# Changing a minibinder against a Pilimelia terevasa thioesterase

The target is a thioesterase from Pilimelia terevasa.

Target sequence: MTDDALPTAPAAPPPGRFAYDCPLRWSDMDAYGHVNNARFLTLYEEARVAMMFVDARVQGRPLFTAGVVIARQEVDYLRPVTYDTKAAAAAPATVRITLWPEDVRQASFAVRYEMHDGDTLVSRARSVLVAYDVAAERPRRLTDDELLFLHRSAADGAAGTAAPGVPAEVPAGGE

Starting binder: VRILDARQVATGEVEEDEDGRLRVLVLVRARYRRDGRRRRETLPFNIPADRVDGDRQFFHNLALAALRAQ

Here is the predicted structure of the unmutated complex.
């Protein structure tokens, strides 16, 4: 395959990892025309919600409905992300986030992320999530189905392969 | 480490590995004693598909090896 055979498109994520094309919004920009560093957490959250609400199913059953909460997040800002209003008028501006679980335990897990602007890695992140029964307001264990999904997804992510297909946009979590 | 019980509690989809062998991810719930305390842990294993719902001794040995490696 050569570059002259295809239009310019974002690089495909490694196989086995969940991938999400996260839309950028003009309101994400700071005064310098770069995506505000605090907004990276929101972009990562959109991708995580898509993985956990849309992709995370076992035998058609949705997972994580009882709840999870964030315990810690770490972000590396490797390059600025810019919003080109001219290009955005022609096609929606996006960044591609690939993510996979790791360190899956009885009541917690981590999610590792990579964010690409086109072919360029612009950020890496890691979130620690804790299983939490939101209705009962107490810690909970991950269910067997949740563990099955997380361990499967972690193995796929370690192999460096992306899941097929990109989910449709989903509402942002937390509203 | 001493295993008190180890049983298969969840089974994923059967998949073919790069050598053409059929494998499946299973979860094994182990109850065990370590450092004088009883503990419970759910452990993942990628096993041959023909071992699903297999001999309790098979899962006992898998859990023991995994817990000793911790």
């Amino acid at each position: 395959m050569t570059d002259d055979a295809l239009p310019t498109a974002p690089a495909a994520p490694p196989p086995g990892r969940f991938a999400y094309d996260c839309p950028l919004r003009w309101s994400d920009m700071d005064a310098y025309g770069h995506v505000n560093n605090a907004r990276f957490l929101t972009l990562y959250e959109e991708a995580r919600v898509a993985m956990m609400f849309v992709d995370a199913r076992v035998q058609g059953r949705p997972l994580f409905t009882a709840g999870v909460v964030i315990a810690r997040q770490e972000v590396d800002y490797l390059r600025p992300v810019t919003y080109d209003t001219k290009a955005a008028a022609a096609a929606p501006a996006t960044v591609r986030i690939t993510l996979w679980p790791e360190d899956v335990r009885q009541a917690s897990f981590a999610v590792r992320y990579e964010m690409h602007d086109g072919d360029t890695l612009v950020s890496r992140a890691r979130s620690v999530l804790v299983a939490y029964d939101v209705a009962a307001e107490r810690p909970r264990r991950l269910t067997d189905d949740e563990l099955l999904f997380l361990h499967r997804s972690a193995a796929d992510g370690a192999a460096g392969t992306a899941a097929p297909g990109v989910p449709a946009e989903v509402p942002a979590g937390g509203e | 480490v001493r295993i008190l019980d180890a049983r298969q509690v969840a089974t994923g989809e059967v998949e073919e590995d790069e050598d053409g062998r059929l494998r499946v991810l299973v979860l094994v719930r182990a109850r065990y004693r370590r450092d004088g305390r009883r503990r419970r842990e759910t452990l993942p294993f990628n096993i041959p598909a023909d071992r699903v719902d297999g001999d309790r001794q098979f899962f006992h040995n898998l859990a023991l090896a995994a817990l000793r490696a911790q």

All structures and binding outcomes here are computed, not measured.

## Step 1: E15R+R40E

E15R+R40E is likely to be highly beneficial for binding relative to the starting binder. On binder strand 2, E15 forms a salt bridge with target R152. R15 instead packs against R152, despite their shared charge, and pairs with target D156. On strand 4, R40 sits near the like-charged target R141, whereas E40 forms a salt bridge with it. The pose shifts, and either new pairing could be responsible. Both changes carry forward.

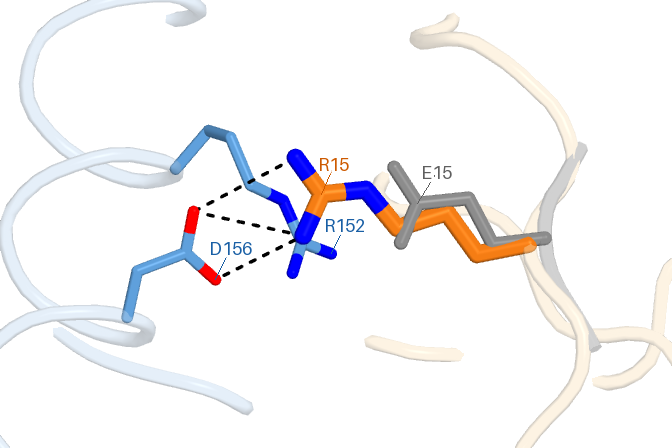
E15R overlaid near target R152 and D156, with the old side chain gray, the new one orange and target residues blue. Here and below, any dashes link polar atoms that lie close in one sampled model; a bond that most other predictions lack is treated as absent in the text.

## Step 2: R2E+A10L

With R2E+A10L present, the binder's predicted hold loosens sharply. Both positions are on strand 1, where R2 has no lasting target contact and A10 grazes target D144 and L148. The variant has no reliable pose, so its contacts cannot say why. The running best stays.

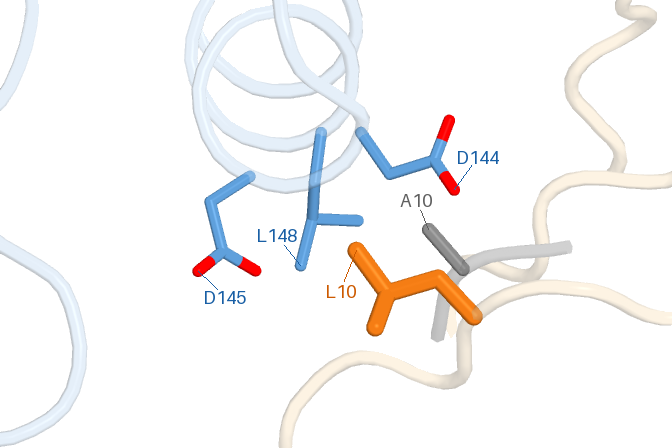
A10L with target D144, D145 and L148.

## Step 3: A10L+V26I+G54S

With A10L+V26I+G54S, the binder is expected to bind far less avidly. Neither V26 on strand 3 nor G54 in a loop keeps a target contact, and the variant cannot be placed with confidence. Leucine 10 is shared with step 2, but company in both steps prevents blaming it.

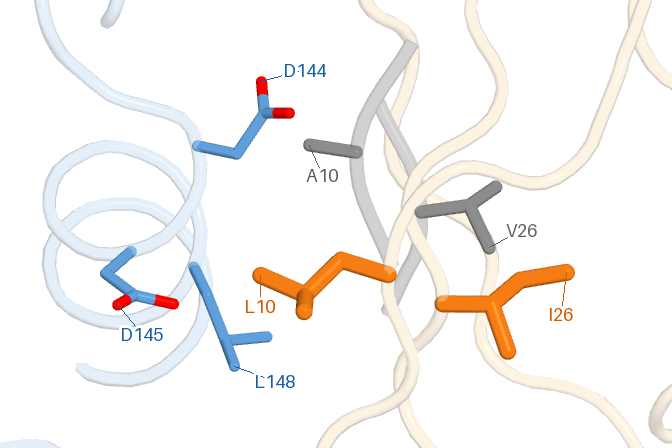
A10L and V26I with target D144, D145 and L148.

## Step 4: P44Q+P48W+A66I

Applied to this binder, P44Q+P48W+A66I is predicted to be very detrimental. On strand 4, P44 rests against target H151 and P48 against target V166, while A66 in the binder's helix has no regular partner. No dependable pose emerges. Removing two prolines may disturb both their packing and the strand's shape.

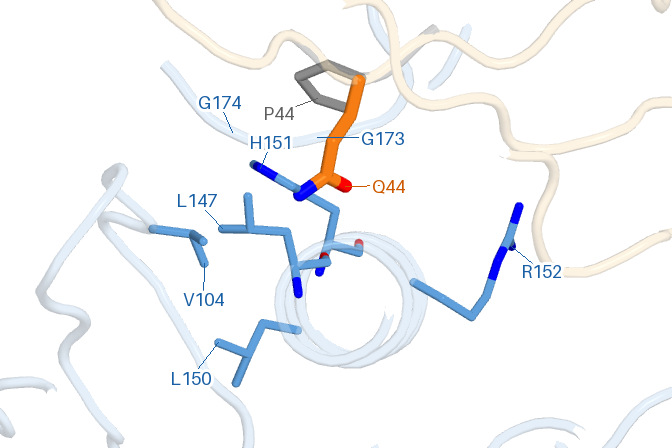
P44Q overlaid near target L147, L150, H151 and R152.

## Step 5: A10L+T11A

Predicted affinity after A10L+T11A stands above that of the running best. Where A10 only grazes the target, L10 packs against D144, D145 and L148. Binder position 11 brushes L148 as either threonine or alanine. The pose shifts, costing binder V9 its contact with target D144 and binder E40 its salt bridge with R141.

The larger nonpolar side chain plausibly covers more of the target helix. Given steps 2 and 3, though, any benefit seems to depend on the accompanying changes. Both changes are kept.

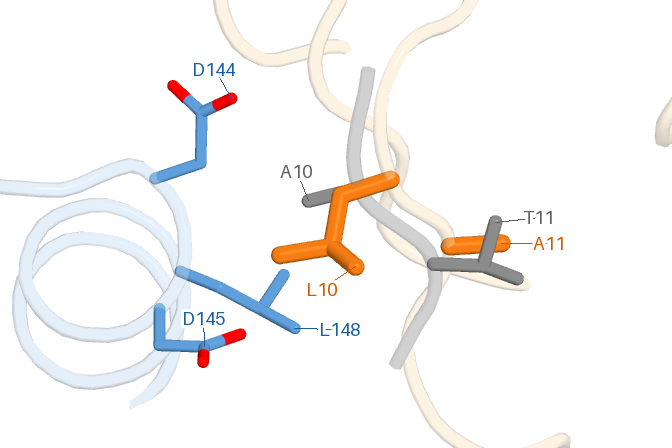
A10L and T11A with target D144, D145 and L148.

## Step 6: A11Y+E41Q+P44E

A11Y+E41Q+P44E is likely to harm binding badly relative to the running best. Beforehand, binder A11 and E41 lightly touch target L148 and Q106 respectively, and P44 lies against H151. Afterward the pose is uncertain. Extra bulk at 11 or the loss of proline could be responsible.

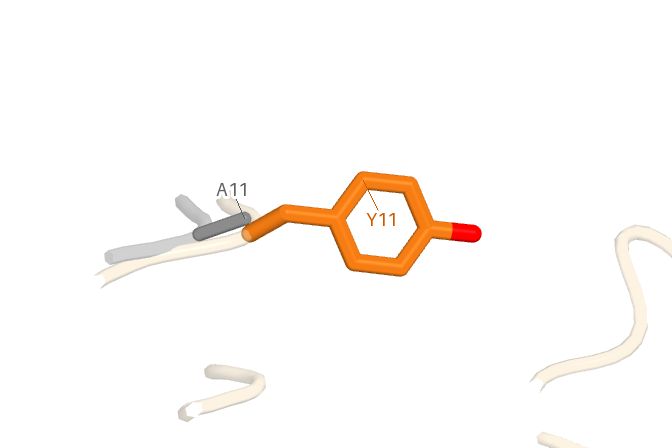
A11Y in overlay, with no target residue close enough to draw.

## Step 7: R15L+E41Y+P44D

Given R15L+E41Y+P44D, the modelled hold on the target weakens greatly, with no trustworthy pose. Leucine cannot reproduce binder R15's salt bridge with target D156, and aspartate is a poor substitute for proline's ring against H151. Tyrosine also replaces the light contact from E41 to Q106, so the cause is unresolved.

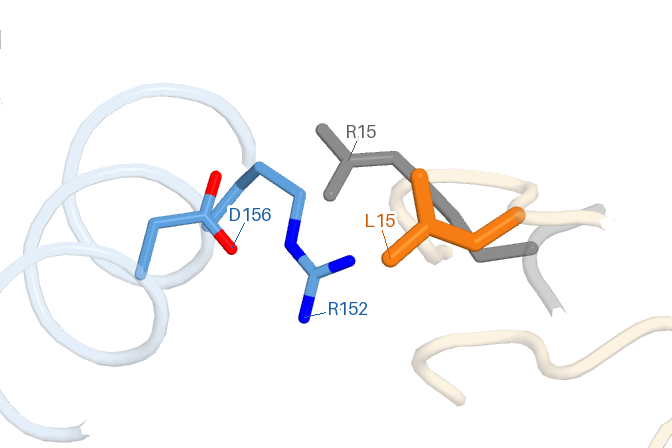
R15L overlaid near target R152 and D156.

## Step 8: R2E+N61D+A65E

With R2E+N61D+A65E, the binder is expected to bind more avidly. Position 2 on strand 1 and positions 61 and 65 in the binder's helix make no sustained target contact before or after. The binder becomes more negative and its pose shifts, but the contacts do not explain the gain. All three carry forward, including R2E, which was part of a losing pair in step 2.

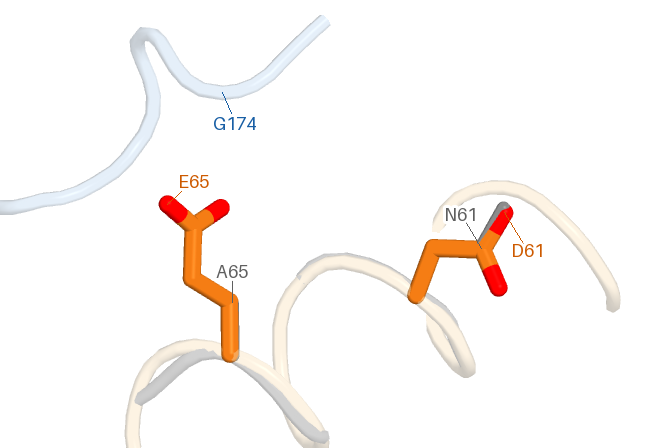
N61D and A65E overlaid, with target G174.

## Step 9: L27I+P44K

In this binder, L27I+P44K is predicted to be strongly detrimental. L27 on strand 3 packs against target D144, L147 and L148, and P44 against H151. The variant finds no convincing pose. Isoleucine stays nonpolar but branches closer to the backbone, which could spoil the fit, as could a charged lysine replacing proline.

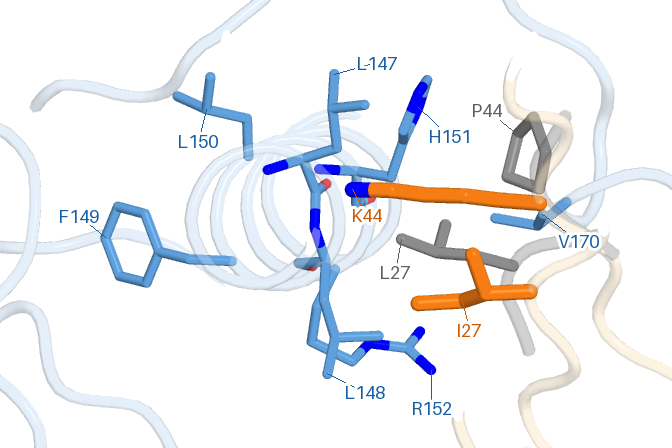
L27I and P44K overlaid near target L147, L148, H151 and R152.

## Step 10: R29L+N46E

Computed affinity after R29L+N46E falls far below that of the running best. R29 on strand 3 forms a salt bridge with target D144, while N46 on strand 4 just reaches R152. Without a reliable new pose, losing that charge pair is a reasonable but unproven explanation.

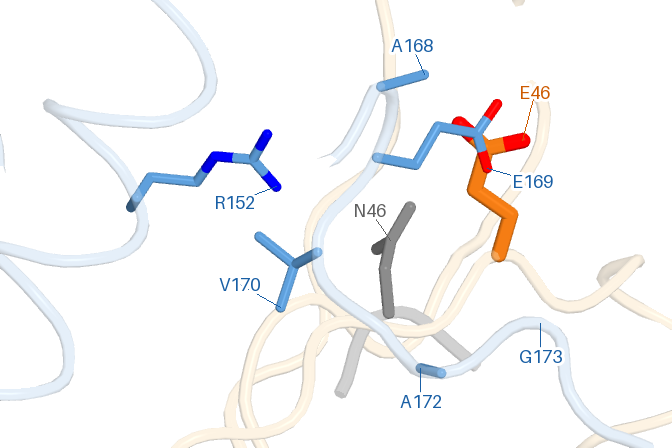
N46E overlaid near target R152, E169 and V170.

## Step 11: L25Y+P48H+L62Y

L25Y+P48H+L62Y is likely to be much worse for binding than the running best. On strand 3, L25 packs against target L148, H151 and R152. In the shifted pose, Y25 keeps R152 but trades the other two for A155 and P167.

Binder positions 48 and 62 have no steady partners in the running best. Now H48 packs against and hydrogen-bonds to target E175, and Y62 meets V170 and G174. These contacts near the target's C-terminus apparently cannot replace those lost on its helix.

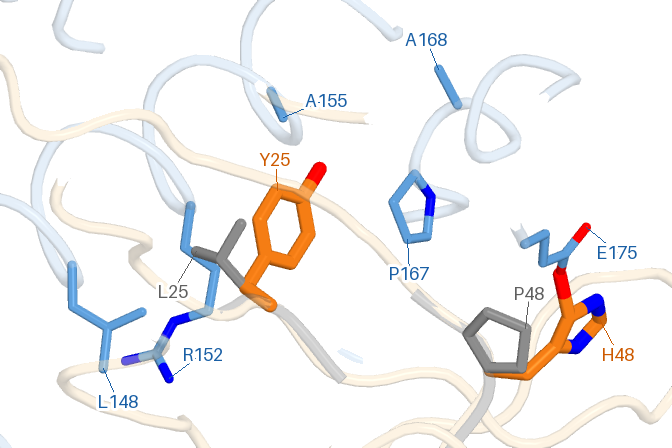
L25Y and P48H overlaid near target L148, R152, A155, P167 and E175.

## Step 12: G12E+E41F

Once G12E+E41F is present, the predicted hold loosens considerably and the pose becomes uncertain. Binder G12 sits in a loop grazing target L148, and E41 now packs against Q106. Glutamate may crowd or constrain the loop, while phenylalanine may suit the polar Q106 poorly.

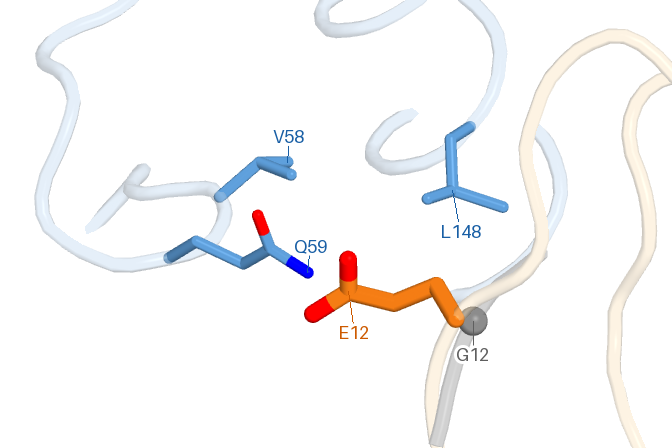
G12E overlaid near target V58, Q59 and L148.

## Step 13: N46L+F58A

With N46L+F58A, the binder is expected to bind much less avidly. L46 loses asparagine's faint contact with target R152, and helix position 58 has no consistent target contact either way. That hardly explains so large a drop. Removing phenylalanine might weaken the binder's own core.

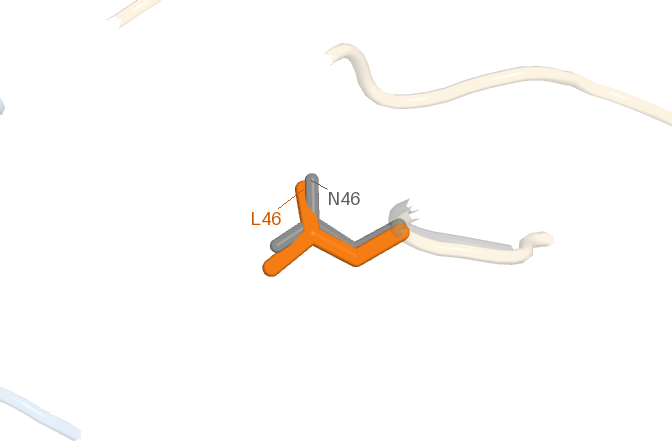
N46L in overlay, with no target residue close enough to draw.

## Step 14: R15D+L25E+E40R

Applied here, R15D+L25E+E40R is predicted to be severely detrimental, leaving no dependable pose. Binder D15 puts an acid where arginine paired with target D156, and E25 puts a charge where leucine packed against L148, H151 and R152. R40 restores a positive charge where E40 grazes target R141. Any of these could contribute.

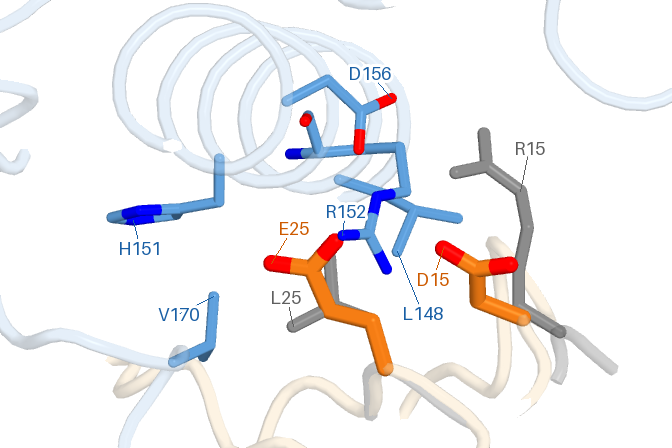
R15D and L25E overlaid near target L148, H151, R152 and D156.

## Step 15: L10A+R15W+P44Y

Predicted affinity after L10A+R15W+P44Y stands well below that of the running best. The binder gives up leucine's packing on target D144, D145 and L148, arginine's pairing with D156, and proline's fit against H151. With three contact points altered and no credible pose, none can be singled out.

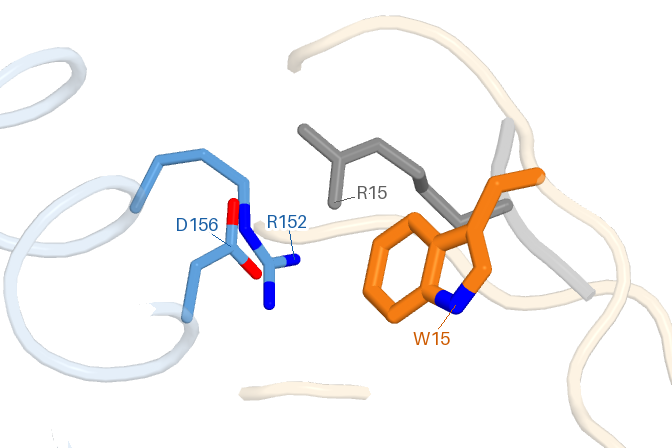
R15W overlaid near target R152 and D156.

## Step 16: R15E+D55P

R15E+D55P is likely to be very detrimental relative to the running best. In a shifted pose, binder E15 regains its salt bridge with target R152 but loses arginine's packing there and its link to D156. Loop position 55 has no stable target contact as either residue. The result fits step 1 in suggesting that D156 is the more useful charge partner, although proline could also strain the loop.

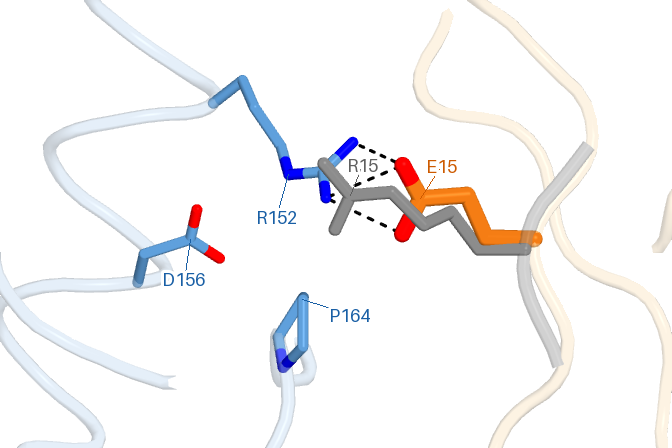
R15E with target R152, D156 and P164.

## The resulting binder

The overall best comes from step 8 and carries R2E+A10L+T11A+E15R+R40E+N61D+A65E. It has a confidently modelled interface and is predicted to bind far better than the start.

Final binder: VEILDARQVLAGEVREDEDGRLRVLVLVRARYRRDGRRREETLPFNIPADRVDGDRQFFHDLALEALRAQ

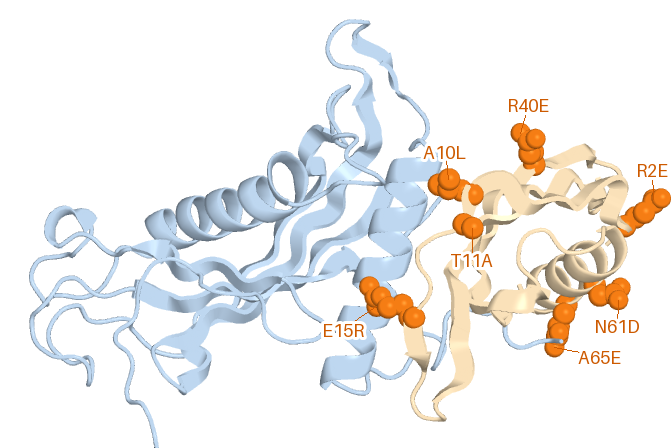
The final complex, with the target pale blue, the binder pale orange and side chains that differ from the start as orange spheres.

## What this target wants

The predictions favor binder strands laid against the target's helical surface from D144 to D156. Leucines at binder positions 10, 25 and 27 surround target L148, while P44 packs against H151. Binder T42 packs against L147 and makes a backbone hydrogen bond to Q106, which E41 also contacts.

They also favor arginines at binder positions 15 and 29, paired with target D156 and D144. The E40 salt bridge with R141 looks dispensable, since it disappears in an improving step. Acids at 2, 61 and 65 help as a group, for unclear reasons.

The predictions argue against replacing R15 or P44, putting tyrosine or glutamate at 25, or trading helix contacts for the target's tail. Every step changes several residues, so these are patterns across combinations, and A10L shows how much the combination can matter.